# Nanobody edits against a ribosomal L7Ae-family protein

The surface this nanobody covers is a patch of helices, strand and loop, with hydrophobic side chains set among polar and charged ones. It belongs to ribosomal protein L7Ae/L30e/S12e/Gadd45 from Thermoanaerobacteraceae.

Target sequence: MNKFYSMLGLCRKAGKLLAGSLGVEKGVVSLKVCLVIISTDASDNTKKKFINLCNSKSIPYLIVGNKEDIGKSIGKGDTAVIGITDVNLSNKLIIEAEEVLTNGGE

Starting nanobody: EVQLVESGGGLVQPGGSLTLSCAASGFIDDSYMLAWYRQAPGKKRELVAAILGRRFTAYMDSVKGRFTISRDNAKNSVYLQMNSLRAEDTAVYYCARRNLIESKIPSWGQGTLVTVSS

Here is the predicted structure of the unmutated complex.
Amino acid sequence: MNKFYSMLGLCRKAGKLLAGSLGVEKGVVSLKVCLVIISTDASDNTKKKFINLCNSKSIPYLIVGNKEDIGKSIGKGDTAVIGITDVNLSNKLIIEAEEVLTNGGE
Amino acid sequence: EVQLVESGGGLVQPGGSLTLSCAASGFIDDSYMLAWYRQAPGKKRELVAAILGRRFTAYMDSVKGRFTISRDNAKNSVYLQMNSLRAEDTAVYYCARRNLIESKIPSWGQGTLVTVSS
Repeated sequence: MNKFYSMLGLCRKAGKLLAGSLGVEKGVVSLKVCLVIISTDASDNTKKKFINLCNSKSIPYLIVGNKEDIGKSIGKGDTAVIGITDVNLSNKLIIEAEEVLTNGGE
Repeated sequence: EVQLVESGGGLVQPGGSLTLSCAASGFIDDSYMLAWYRQAPGKKRELVAAILGRRFTAYMDSVKGRFTISRDNAKNSVYLQMNSLRAEDTAVYYCARRNLIESKIPSWGQGTLVTVSS
């Protein structure tokens, strides 16, 4: 998980990251978002909202991390929802998140 | 429960090509990631390629441009087209699905062995 959170920080620094429900929703509707990340501790209503939105727009999503660590990685408070606006960074985030999961890492 | 069975592995020379197939026993909806993983002896299992949702594909850096993941919903199948094969691609290849909503680790099948040898 450290590499995943570090990559989120890089996405923010590169100007390729939207944070928070309102910004991410707008980015998904306008098709600027390539990947949505939803924290595992987001509310059920937030999860349902963004899963349904992503499915309707055919945008991939991951449920990973927690609000506190996501927020810290991008220099913000607790953050339940993130949108990545770059295809290559989205690719790297998917690979990094799934590699940690399949190998029982952190 | 939908089951996934890998096939298409074999012995191939460097620079050669091979297509791996993954047959599913039923339809797999958009709430699942479909992916190919591989594991060489003494190494950790690694994600090679994935399809998320309808069409988003992701690849590990070392195979990007050489490997293509695809799905055929009519045949309930997932494929990995492997071109320009190298010795380091030698591994057992596994097809798996992961439920994106439930964050559950895949159940691994038998895999299919790919050997790239001069």

All structures and binding changes here come from computation, not experiment. Each mutant is built on and compared with the reference, the best design so far. Numbering is sequential along each chain and follows no antibody scheme.

## I101->W

What happens when tryptophan replaces I101 in the binder's CDR3?

Prediction: The effect is strongly negative. Isoleucine rests against target I51, on a helix, whereas the mutant cannot be placed reliably on the target. The indole ring may be too large for this spot.

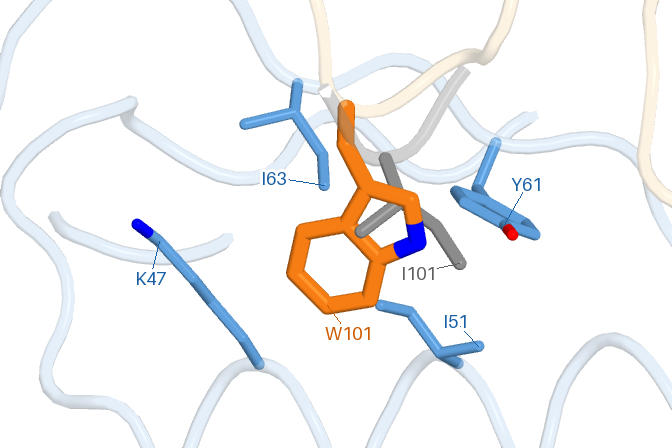
Binder edit I101->W, with the old side chain gray, the new one orange, and target K47, I51, Y61 and I63 blue. Only one of the repeated predictions is pictured each time, with dashes for its possible hydrogen bonds; the text follows the consensus of the predictions, so the two can differ.

## Y59->Q

Does glutamine in place of the binder's CDR2 residue Y59 make a difference?

Prediction: The effect is about neutral, and the reference stays. Both residues make a backbone hydrogen bond to target N91, which probably explains why this side-chain swap matters so little.

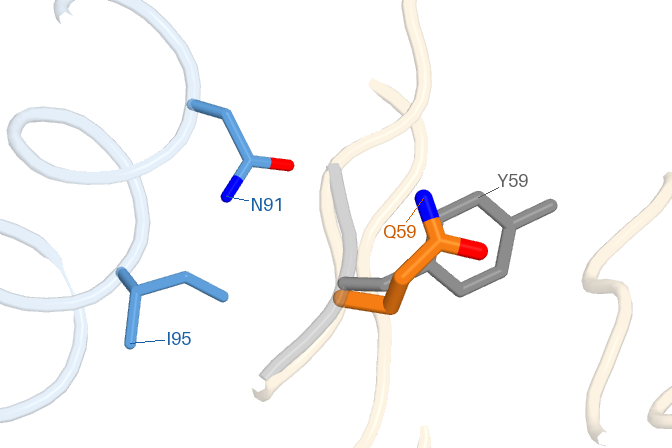
Binder edit Y59->Q beside target N91 and I95.

## L52->W

How does tryptophan fare at L52, in the binder's CDR2?

Prediction: The modelled interface deteriorates. Leucine lies against target P60, L62 and I94, while tryptophan keeps P60 and trades the others for Y61. Binder A58 also loses target I94. Binder Y37 gains a hydrogen bond to target E98, apparently too little to repay the disturbed hydrophobic packing.

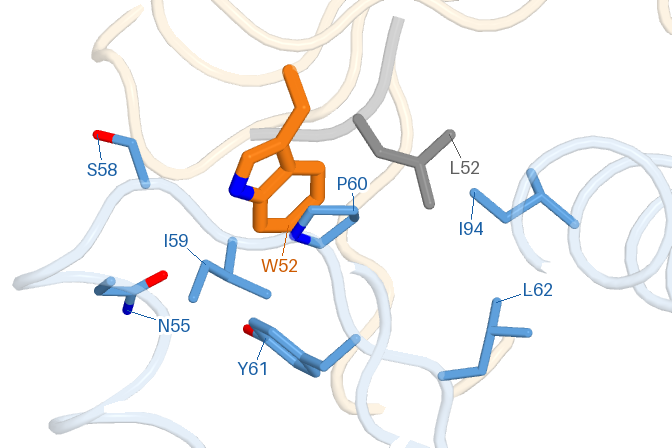
Binder edit L52->W among target residues including P60, Y61, L62 and I94.

## M33->H

What if M33 in the binder's CDR1 becomes histidine?

Prediction: This mutant is expected to bind more weakly. Methionine's packing against target E98 gives way to a hydrogen bond with the backbone of target Y61, and binder Y37 gains one to target E98. A flexible, nonpolar side chain may suit this space better than a polar ring.

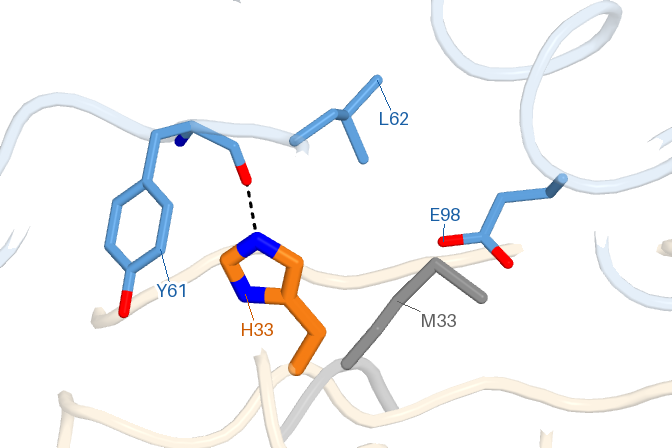
Binder edit M33->H with target Y61, L62 and E98.

## L52->V

What does valine do at the binder's CDR2 position L52?

Prediction: The modelled interface deteriorates sharply. Leucine reaches target P60, L62 and I94, but valine yields no trustworthy complex. With both a shorter and a bulkier residue losing ground, fit seems to matter as well as hydrophobicity.

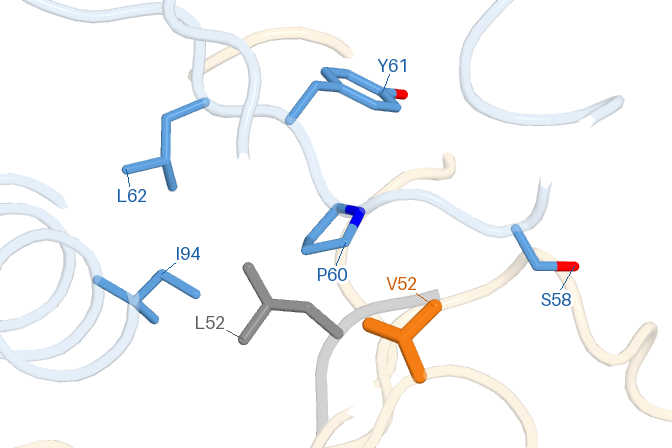
Binder edit L52->V near target P60, L62 and I94.

## R98->L

What follows from exchanging the binder's CDR3 residue R98 for leucine?

Prediction: Much weaker binding is expected. Arginine lies along target E98 and forms a salt bridge with it, and the mutant has no dependable bound structure. Leucine cannot pair with a carboxylate, a likely reason for the loss.

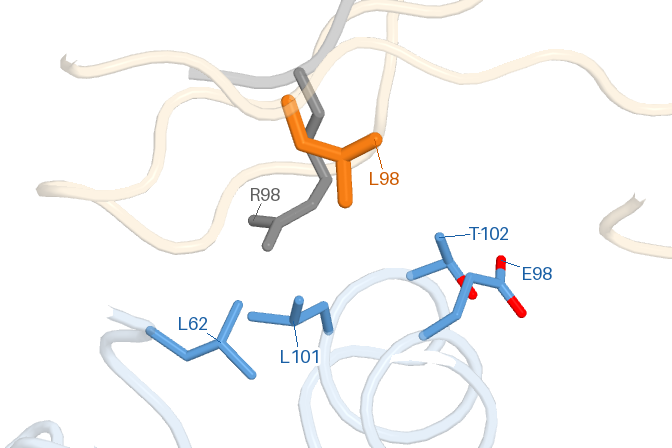
Binder edit R98->L with target L62, E98, L101 and T102.

## F56->W

How does tryptophan compare with F56 in the binder's CDR2?

Prediction: The effect is large and negative. Phenylalanine nestles among target P60, V87, S90 and I94, whereas tryptophan leaves the binder's placement uncertain. This mostly nonpolar niche may have no room for a fused ring.

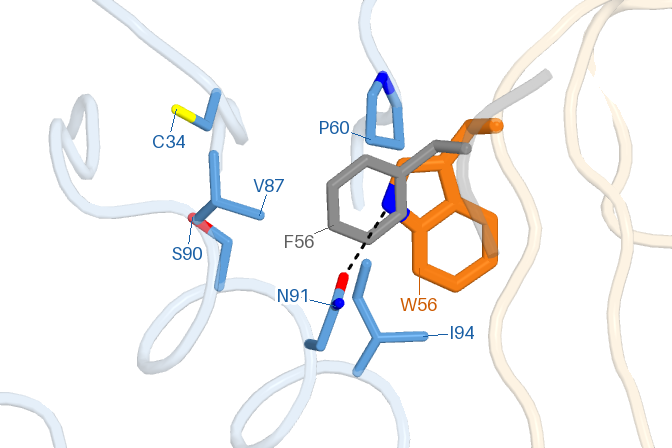
Binder edit F56->W amid target residues including P60, V87, S90 and I94.

## S31->N

What happens when S31 in the binder's CDR1 becomes asparagine?

Prediction: The mutant is predicted to bind more tightly and becomes the reference. Serine has no lasting contact with the target, while asparagine hydrogen bonds to target N55 and Y61. Its longer side chain, with an amide that both donates and accepts, plausibly reaches partners that serine cannot.

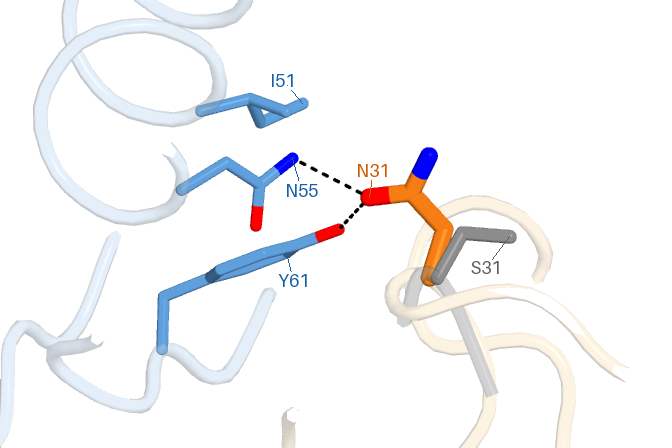
Binder edit S31->N with target I51, N55 and Y61.

## R98->Q

How does glutamine fare at the binder's CDR3 position R98?

Prediction: The modelled interface deteriorates greatly. In this reference, arginine forms a salt bridge with target E98, touches E98 and L101, and hydrogen bonds to T102. No convincing complex emerges with glutamine, suggesting that polarity alone cannot replace arginine's charge and reach.

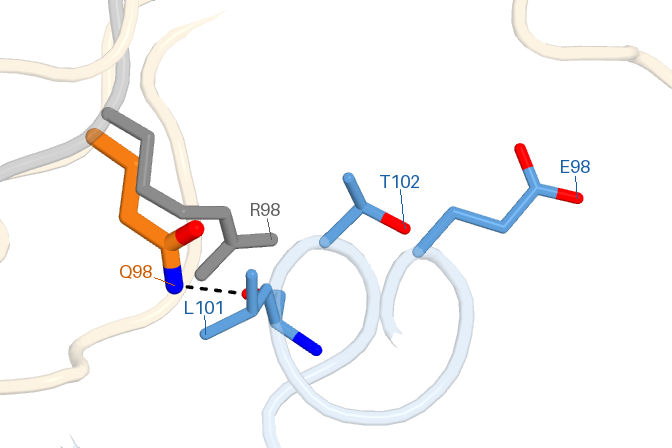
Binder edit R98->Q beside target E98, L101 and T102.

## T57->I

What if isoleucine replaces T57 in the binder's CDR2?

Prediction: Binding is expected to be far weaker. Threonine only grazes target N91, yet the mutant cannot be positioned with any certainty. So faint a contact does not explain the result.

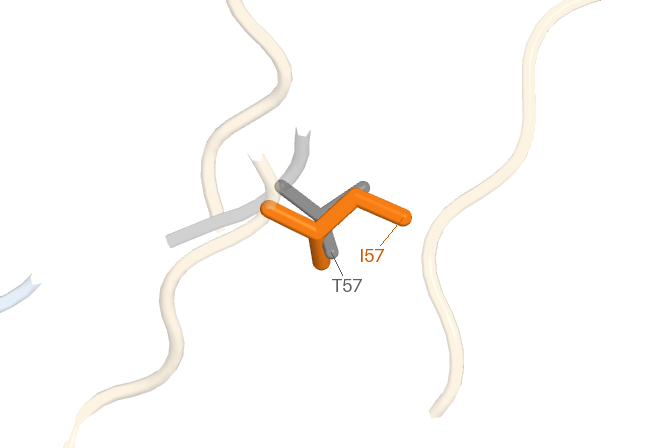
Binder edit T57->I, with no target residue near enough to show.

## L100->V

What comes of changing the binder's CDR3 residue L100 to valine?

Prediction: The effect is negative. Both side chains lean on target Y61, and binder F56 picks up contact with target S90, so the contacts offer no clear cause. The shorter valine may cover the aromatic ring less well.

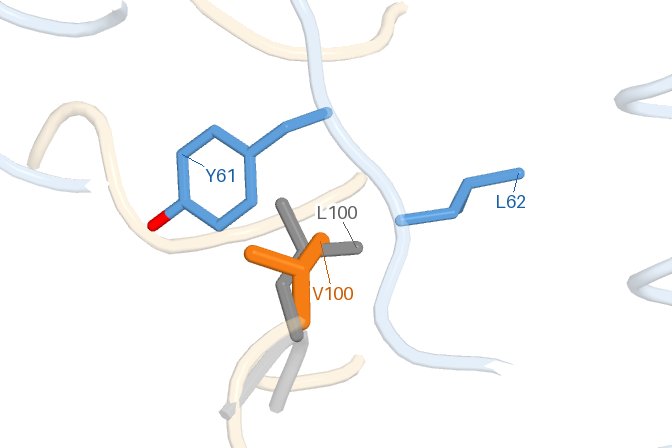
Binder edit L100->V next to target Y61 and L62.

## P106->D

What does aspartate do in place of P106 in the binder's CDR3?

Prediction: The modelled interface improves, and the edit joins S31->N in the reference. Neither residue holds a contact with the target. Elsewhere, contacts seen in the starting design return: binder F56 meets target S90, and binder S103 hydrogen bonds to the backbone of target I63. Removing proline's backbone constraint may let CDR3 settle against the strand.

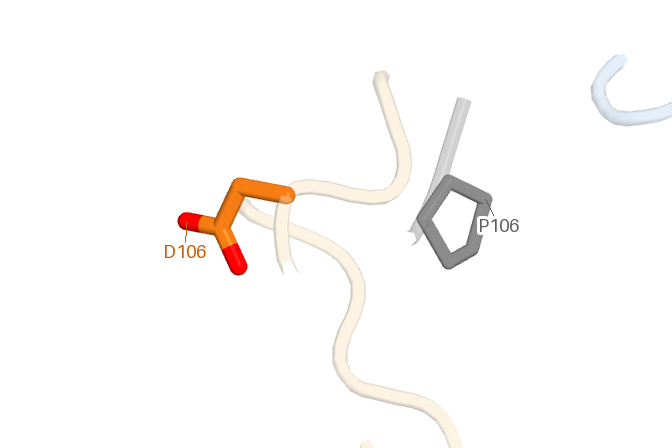
Binder edit P106->D, with the old binder superimposed on the new pose and no target residue in range.

## R55->D

What if the charge at R55 in the binder's CDR2 is reversed with aspartate?

Prediction: The effect is positive, and this edit is also carried forward. Neither side chain steadily touches the target. Binder Y37 gains packing against target E98, while binder M33 and R98 lose theirs and binder L52 loses target L62. These shifts do not readily explain the gain, though a longer-range electrostatic benefit is possible with this lysine-rich target.

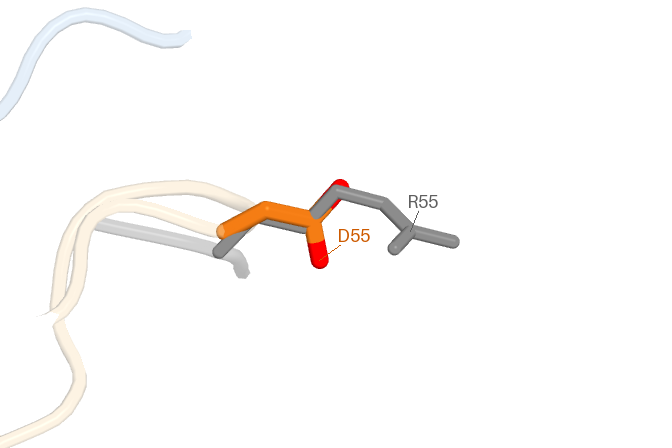
Binder edit R55->D, with no target residue close enough to appear.

## M33->R

How does arginine fare at the binder's CDR1 position M33?

Prediction: The mutant is predicted to bind more weakly. Methionine now only brushes target E98, whereas arginine presses against it and adds a salt bridge. The contacts alone do not account for the loss. As with histidine, the cost of partly burying a polar group may outweigh the new interaction.

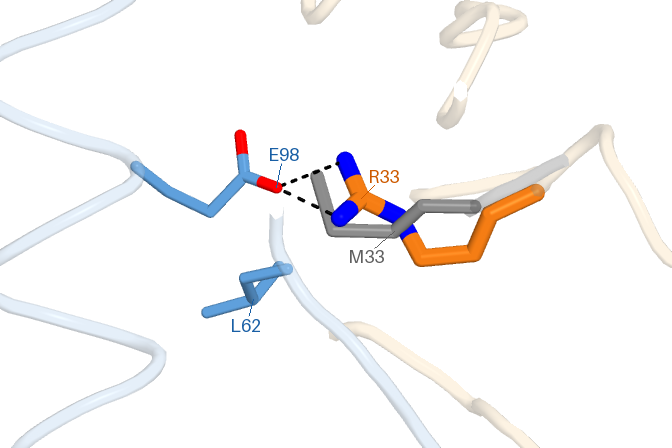
Binder edit M33->R with target L62 and E98.

## A58->H

What happens when A58 in the binder's CDR2 becomes histidine?

Prediction: The modelled interface deteriorates severely. Alanine fits against target N91, I94 and I95, but histidine retains only I95, and the binder sits differently on the target. There is probably little room for more than a methyl group against this helix.

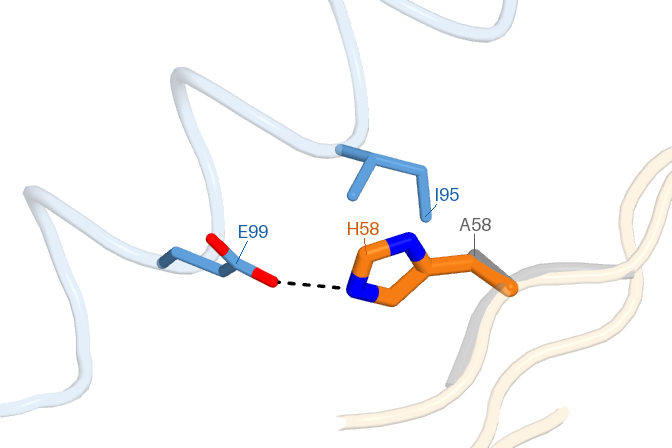
Binder edit A58->H near target I95 and E99, with the old binder superimposed on the new pose.

## R98->N

What does asparagine do at the binder's CDR3 position R98?

Prediction: The effect is negative, and the reference stays. Arginine pairs with target E98 and rests on L101, while asparagine merely skims L101. As with leucine and glutamine, the missing salt bridge is the likely cause. The drop is smaller here, but the reference also differs, so asparagine is not necessarily the better substitute.

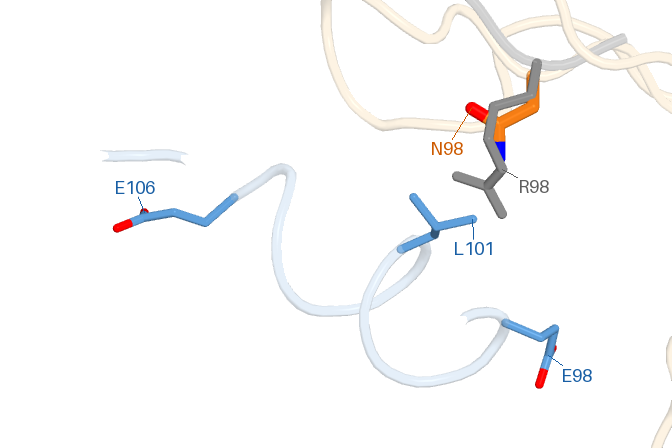
Binder edit R98->N with target E98, L101 and E106.

## S31->N/R55->D/P106->D

The best design overall carries S31->N/R55->D/P106->D. Its interface is modelled with confidence, and it is predicted to bind much more tightly than the starting nanobody.

Final sequence: EVQLVESGGGLVQPGGSLTLSCAASGFIDDNYMLAWYRQAPGKKRELVAAILGRDFTAYMDSVKGRFTISRDNAKNSVYLQMNSLRAEDTAVYYCARRNLIESKIDSWGQGTLVTVSS

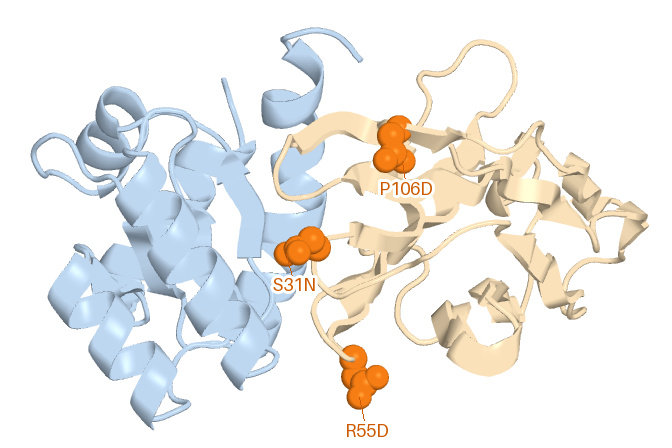
The whole final complex, with the target pale blue, the binder pale orange and the side chains from S31->N/R55->D/P106->D as orange spheres.

## What does this target want from a binder?

The predictions favor closely fitted nonpolar side chains in CDR2: binder L52 and F56 over target P60 and I94, and a small A58 against target N91, I94 and I95. In CDR3, they prefer leucine at binder position 100, on target Y61, and isoleucine over tryptophan at 101.

Around this core they favor well-placed polar groups, notably binder R98 paired with target E98 and binder N31 bonded to target N55 and Y61. Binder Y37, D61, S103 and the backbone of Y59 add polar links to target E98, K92, the I63 backbone and N91, respectively. Aspartate is favored at binder positions 55 and 106, without steady target contact.

In the binder, the predictions argue against extra bulk at 52, 56, 58 and 101, valine at 52 or 100, neutral replacements for R98, and isoleucine at 57. They also disfavor histidine or arginine at 33, even though each adds a polar interaction.